Side chain swaps in a minibinder against MraZ

The surface this minibinder covers on MraZ, a transcriptional regulator from Prevotellaceae, is built from helices, neighboring strands and loops. It mixes oily and aromatic side chains with charged ones, and the 92-residue binder meets it with its first, third and fourth helices.

The target sequence is: MRFLGNIEAKIDTKGRAFLPAQFRKKLVHGEEDSLVLRQDIFERTLVLYPEPVWNDLMDELRGRLSRWDRAQQMVYRTFVSGVTYVSMDSNGRILIPRDFLETVGIKQSLRFVGMGDTIEIWACQASDSLPIMEKNEFAEALEQLMSSKDSQLE

The starting binder is: GPLERRQARLRAIFAILYERAPPSLKERIRETERALVGDENLTVEEVVDGFMALLAAARGNEEFRMILMDGLFKSVEAVVLERKERAEEAAQ

This is the structural model for those sequences.
């Protein structure tokens, strides 16, 4: 797990934001120039992938989509059309395209959330919060999970 | 364990799909969820097959089809993450 943490940052008028140092330190040499940025429709967020992580997922997906099936190829093309490459400059900043920022509602600040192999980028507004369970809701979900047919697992 | 975490990830994905699904597709979403979550040896191929059937059933609803495509990607991620977690446990 490379990326862990929840860090607020500022974005400048050109759309650049410093990638947190704790995440930058985890990039393998060469990955600074080959990051993939994807729009996540479910969460209305951006997801940043080191290119090898992205390629592993794409290889799995593409290996299952027939190049001879028009519908499946349209799915693949639609999916890859929603991503772009970004690179980190010598100062540790990434440039996020304006249309990506607008799609998720990022204005002057954003939040980087480490998700293990990927980094999520969220709008940082007073009324916006990460989609996490409330304490009582989380306790109930965990109790149900632990008491189900999996209660006998070690 | 890795299986239970993958199942939880898939249930969370399918909860969103169910909520967003048009009424005519909600039963099919639940059927697909049960099939994928219940498969202890779930493969990426099975995930793709399940979602391609949903995409075909959602013909004419382009907004929901885009949601389904994102769900497909996240479900593939869940299977790949399970594989990584199993490998990490085996290395300990």
């Amino acid at each position: 797990m490379r990326f862990l943490g929840n860090i607020e940052a500022k974005i400048d008028t050109k759309g650049r934001a410093f990638l947190p140092a704790q995440f930058r330190k985890k990039l393998v040499h060469g990955e600074e120039d080959s990051l993939v940025l994807r729009q996540d429709i479910f969460e209305r967020t951006l997801v940043l992938y080191p290119e090898p992580v992205w390629n592993d997922l794409m290889d799995e997906l593409r290996g299952r989509l027939s190049r001879w099936d028009r519908a499946q190829q349209m799915v693949y093309r639609t999916f890859v059309s929603g991503v772009t490459y970004v690179s980190m400059d010598s100062n540790g900043r990434i440039l996020i395209p304006r249309d990506f920022l607008e799609t998720v509602g990022i204005k002057q600040s954003l939040r980087f959330v480490g998700m293990g192999d990927t980094i999520e980028i969220w709008a940082c507004q007073a009324s916006d919060s990460l989609p996490i369970m409330e304490k009582n809701e989380f306790a109930e979900a965990l109790e149900q999970l632990m008491s189900s047919k999996d209660s006998q697992l070690e | 364990g890795p299986l239970e975490r993958r199942q939880a990830r898939l249930r969370a994905i399918f909860a969103i799909l169910y909520e967003r699904a048009p009424p005519s597709l909600k039963e099919r979403i639940r059927e697909t969820e049960r099939a994928l979550v219940g498969d202890e040896n779930l493969t990426v191929e099975e995930v793709v097959d399940g979602f391609m059937a949903l995409l075909a059933a959602a013909r004419g609803n382009e907004e929901f089809r885009m949601i389904l495509m994102d769900g497909l990607f996240k479900s593939v991620e869940a299977v790949v993450l399970e594989r990584k977690e199993r490998a990490e446990e085996a290395a300990q």

All structures here, and every verdict on whether a swap helps, hurts or preserves binding, come from computation rather than measurement. Each design is built on and compared with the best so far, called the working design.

With K74W+K84Y, predicted affinity falls. In the binder's fourth helix, K74 forms a salt bridge with target D40 and rests against target F42, while K84 only grazes target D117. The variant cannot be placed reliably on the target. Losing the salt bridge is a plausible cause, though the swaps are not separated.

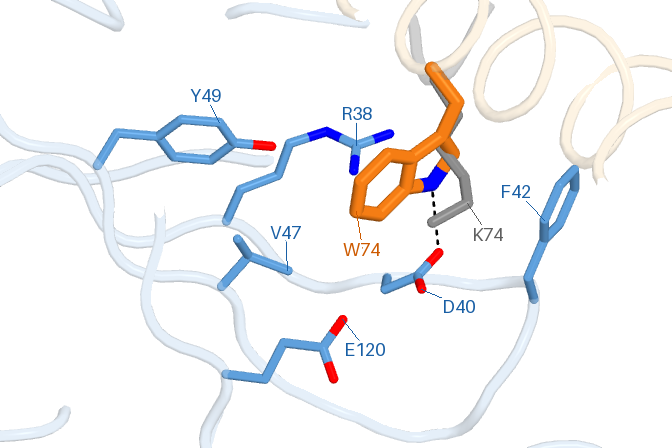
K74W, with the old side chain in gray, the new one in orange and target residues, including D40 and F42, in blue. These views use one predicted model apiece and draw its polar contacts as dashes; only those that persist from model to model count as bonds in the text.

M69Y+E77N is predicted to be damaging. Binder M69 lies against target V75 and T78, and binder E77 hydrogen bonds to target Y49 while touching L57. No dependable complex emerges, so either the bulkier tyrosine or the shorter asparagine could be responsible.

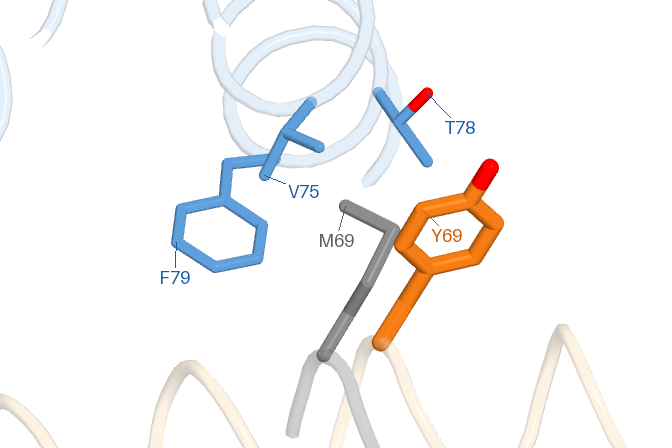
M69Y beside target V75, T78 and F79.

For I16Q+F73R, predicted affinity is far lower. Binder I16, in the first helix, touches target F42, and binder F73 fills a pocket lined by target R38, Y49, W54, L57, M58 and F79. The new arrangement is uncertain, but a positive charge in that largely oily pocket seems the likelier problem.

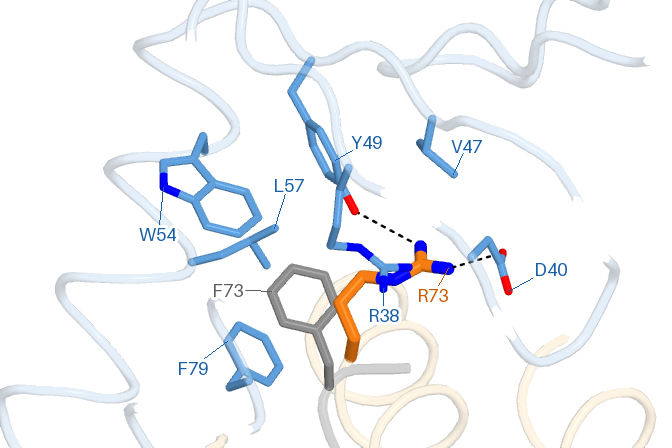
F73R among target R38, Y49, W54, L57 and F79.

The predicted effect of F73V+E77I is negative. Valine reaches only F79 in the target's pocket, and isoleucine keeps target L57 but cannot hydrogen bond to Y49. Binder M52 and D70 also lose touch with target V75 and I41, respectively. An underfilled pocket and the missing bond may both contribute.

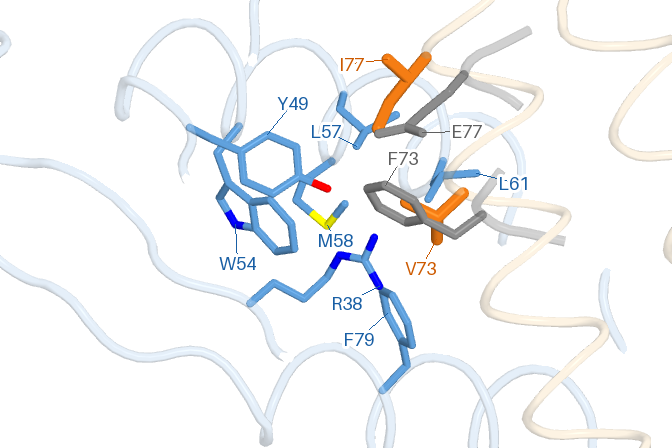
F73V+E77I with target Y49, W54, L57 and F79.

E45K is predicted to be tolerated, with no real gain. Either side chain at this third-helix position leans on target R64. The glutamate has no salt bridge there to lose, which may explain why reversing its charge matters so little.

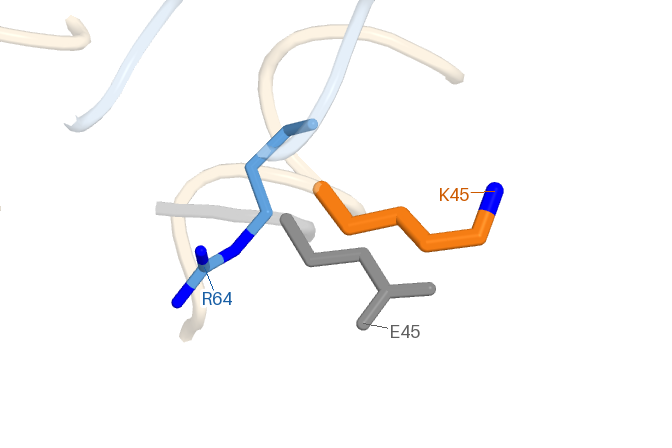
E45K next to target R64.

Predicted affinity falls with I13F+V76W. Binder I13 sits against target F42, and binder V76 just brushes target L61. Both replacements are large aromatics that could crowd the interface, but without a trustworthy model of the complex, neither can be singled out.

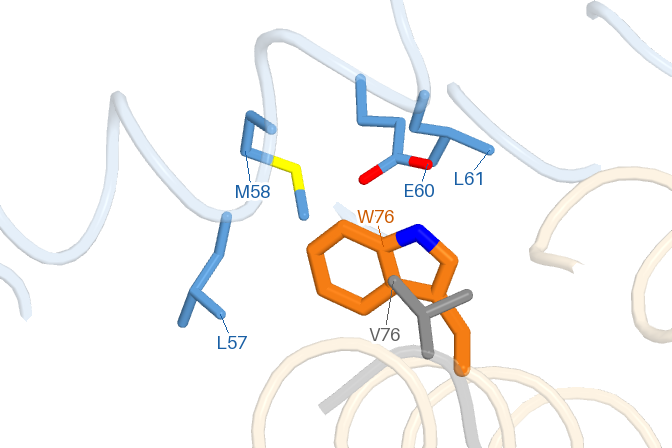
V76W near target L57, M58, E60 and L61.

I16L+K84L leaves predicted affinity about the same. Binder L16 touches target E43 as well as F42, and position 84 still only skims target D117. The binder shifts, gaining contact with target W68 and D117 through other residues while losing some with F42, V75 and T78. These changes may cancel out.

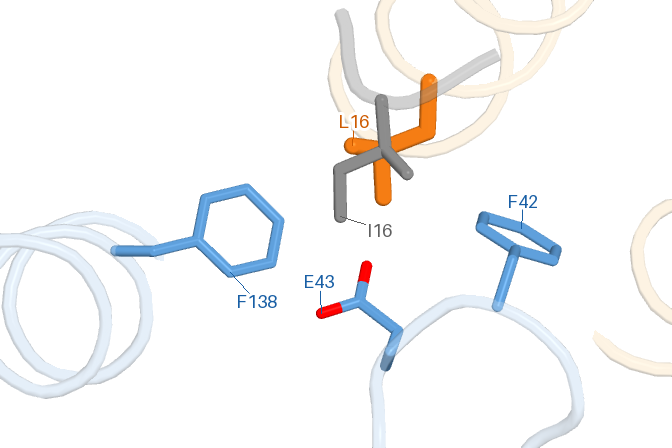
I16L with target F42, E43 and F138.

F73D has a strongly negative predicted effect, and the binder no longer settles into a credible position. This lone swap shows how sensitive the site is. Aspartate probably leaves much of the target's pocket empty while bringing a charge that is costly to bury.

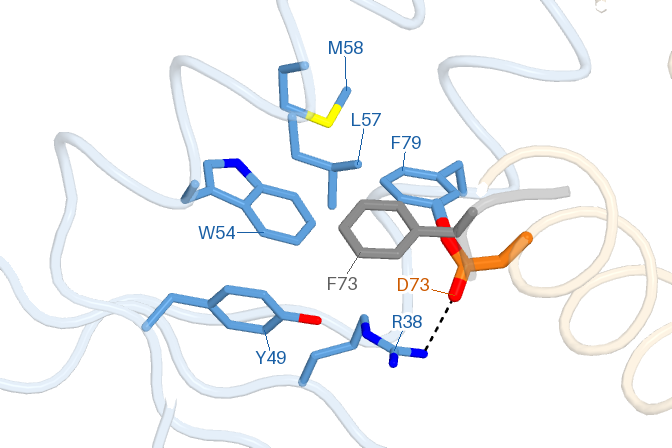
F73D among target R38, Y49, W54, L57, M58 and F79.

With I16V, predicted affinity holds steady. Valine is one carbon smaller than isoleucine but still reaches target F42, suggesting that this contact does not need the extra bulk.

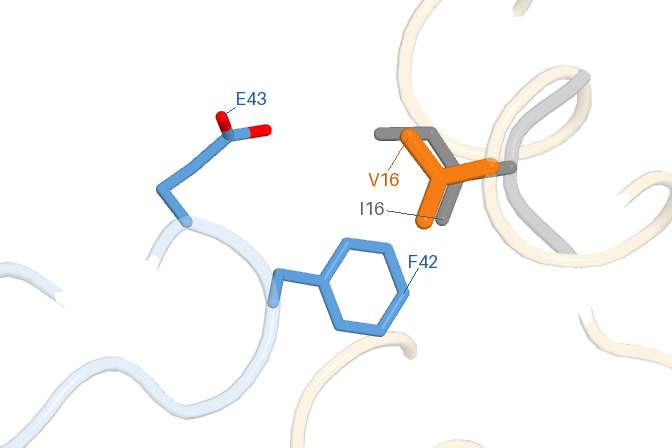
I16V beside target F42 and E43.

The predicted effect of Q7R is neutral. Neither side chain at this first-helix position makes lasting contact with the target. The starting sequence remains the working design.

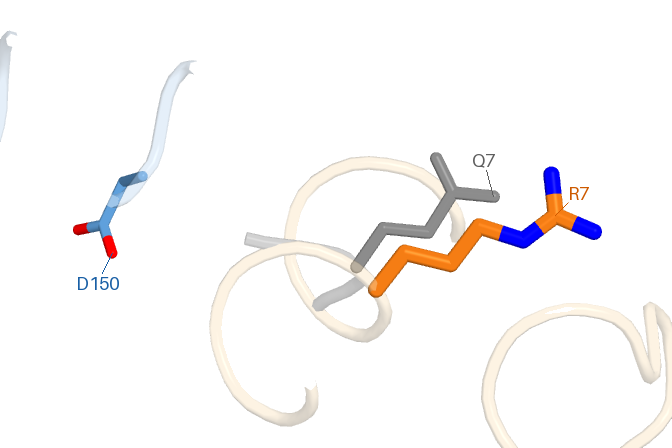
Q7R with target D150.

With M52L+D70E, predicted affinity rises sharply, and this becomes the working design. In the third helix, L52 keeps methionine's contact with target Q72 but gives up target V75. Binder E70 retains the salt bridge to target R38 and the contacts with I41 and F42. It now touches the like-charged target D40 and lacks aspartate's hydrogen bond to the backbone of target F42, a residue that binder I13 also stops touching.

The longer glutamate may meet target R38 with better geometry. Still, the contacts do not readily explain so large a gain, and neither swap can take the credit alone.

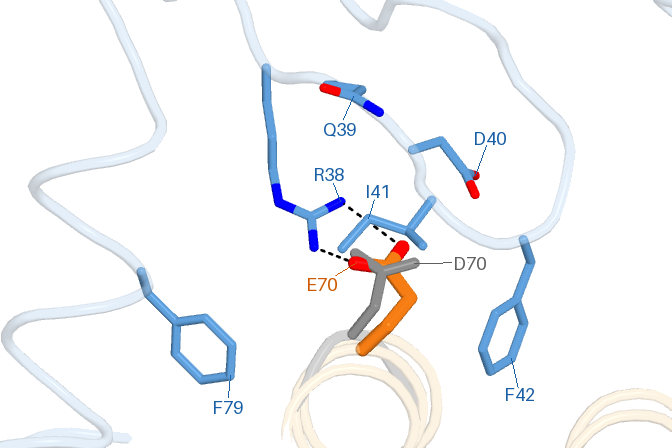
D70E with target R38, D40, I41, F42 and F79.

I16T is predicted to be tolerated, and the working design stays as it is. Threonine maintains the contact with target F42 despite its polar hydroxyl. The binder shifts, bringing its I13 back against that residue and letting its R20 hydrogen bond to the same residue's backbone.

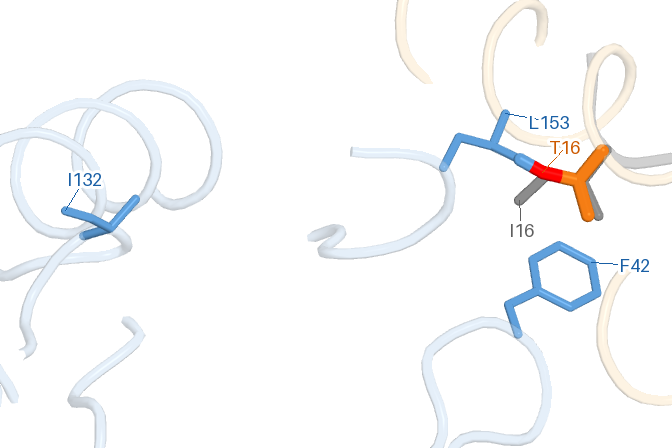
I16T with target F42, I132 and L153.

E77H is predicted to be advantageous and is carried forward. Histidine still lies against target L57, but its hydrogen bond goes to target D117 instead of Y49. Replacing an acid near that aspartate with a hydrogen bond donor plausibly suits the site, offering something the earlier isoleucine could not. Asparagine can also donate, but it is shorter and appeared only alongside M69Y.

Elsewhere, binder I13 and R20 engage target F42 and binder V44 meets target E60, while binder E70 and L72 lose touch with target D40 and F79, respectively.

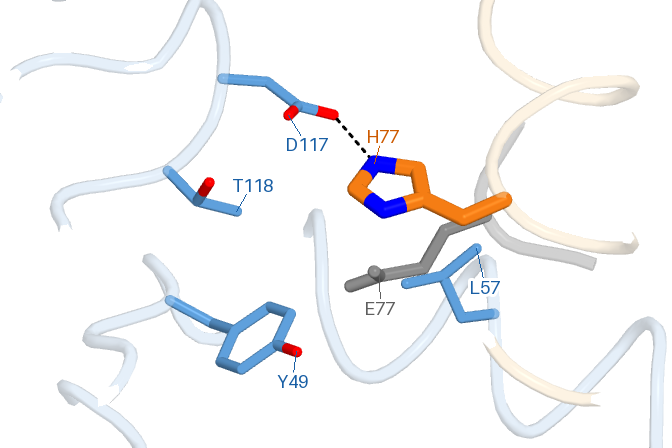
E77H among target Y49, L57, D117 and T118.

Predicted affinity is essentially unchanged by M69V. The shorter side chain loses target T78 but holds on to V75 and F79, which appears to be enough. The working design keeps methionine.

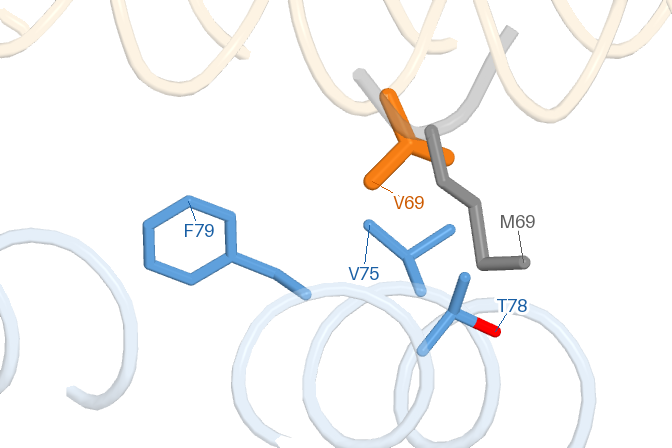
M69V beside target V75, T78 and F79.

E4D has a neutral predicted effect and is not kept. Binder E4, near the start of the first helix, makes only glancing contact with target S148, so there is probably little to lose when aspartate finds no stable partner.

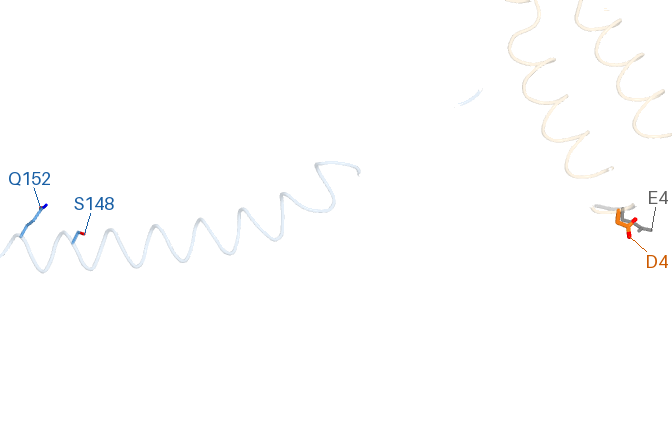
E4D with target S148 and Q152.

For L52K, predicted affinity is higher, and the swap joins the working design. Where leucine rested on target Q72, lysine lies against target W68 and uses its own backbone to hydrogen bond to Q72. The binder repositions, so that its V48 and L55 also reach target W68 and its R65 meets target V75. The gain may come from this fuller covering of the tryptophan, for which lysine's long hydrocarbon stem is well suited.

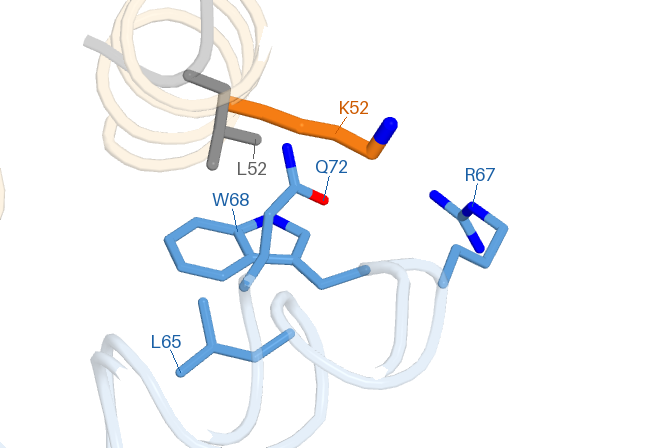
L52K with target L65, R67, W68 and Q72.

K52F is predicted to be tolerated without improvement, so lysine stays. Phenylalanine preserves both the contact with target W68 and the backbone hydrogen bond to target Q72, and also rests against that glutamine. This suggests that these shared interactions matter more than a positive charge.

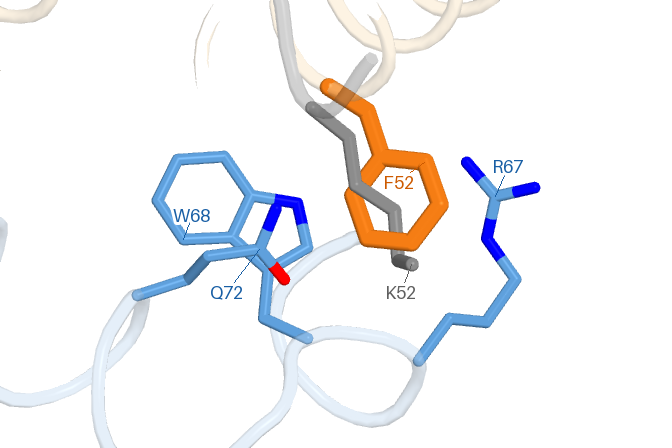
K52F with target R67, W68 and Q72.

With R9G, predicted affinity hardly moves, and the swap is left out. Binder R9 has only faint contact with target L145 and M146, and glycine has none that persists. Glycine often destabilizes helices, but no cost is evident here.

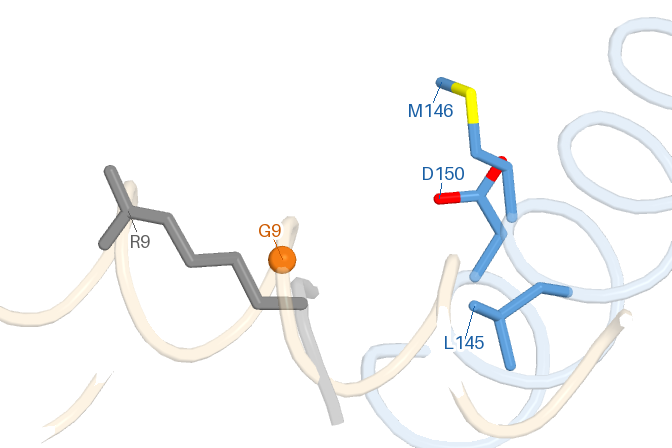
R9G with target L145, M146 and D150.

The best design overall carries M52K+D70E+E77H relative to the start, with far higher predicted affinity and a confidently modelled interface. Its sequence is: GPLERRQARLRAIFAILYERAPPSLKERIRETERALVGDENLTVEEVVDGFKALLAAARGNEEFRMILMEGLFKSVHAVVLERKERAEEAAQ

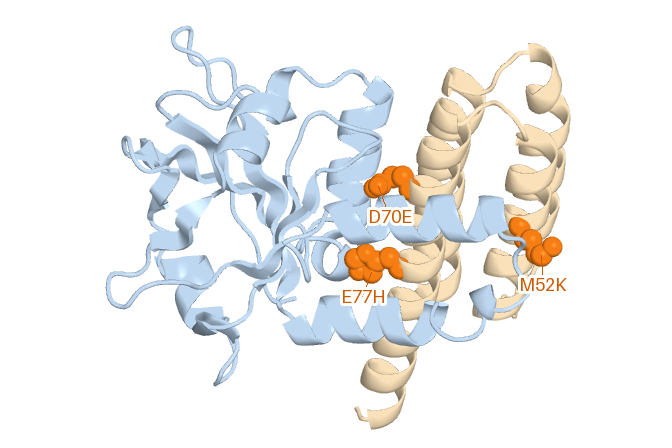
The whole final complex, with the target in pale blue, the binder in pale orange and the side chains of M52K+D70E+E77H as orange spheres.

The predictions favor a binder anchored by its fourth helix, with phenylalanine at position 73 filling the pocket around target W54, L57 and F79. The favored design surrounds that anchor with matched polar groups: binder E70 pairs with target R38, binder K74 with target D40, and binder H77 with target D117. The evidence for glutamate at 70 and lysine at 74 comes only from paired swaps.

In the third helix, the predictions favor a long or aromatic side chain at position 52 that lies against target W68. Binder I13, I16 and L17 cover target F42, with position 16 accepting several small or medium side chains. Position 69 does equally well with methionine or valine, and positions 4, 7, 9 and 45 appear permissive. Above all, the predictions argue against a charge at position 73. Less certainly, since these swaps came in pairs, they also disfavor shrinking that anchor or placing bulky aromatics at binder positions 13, 69, 74, 76 and 84.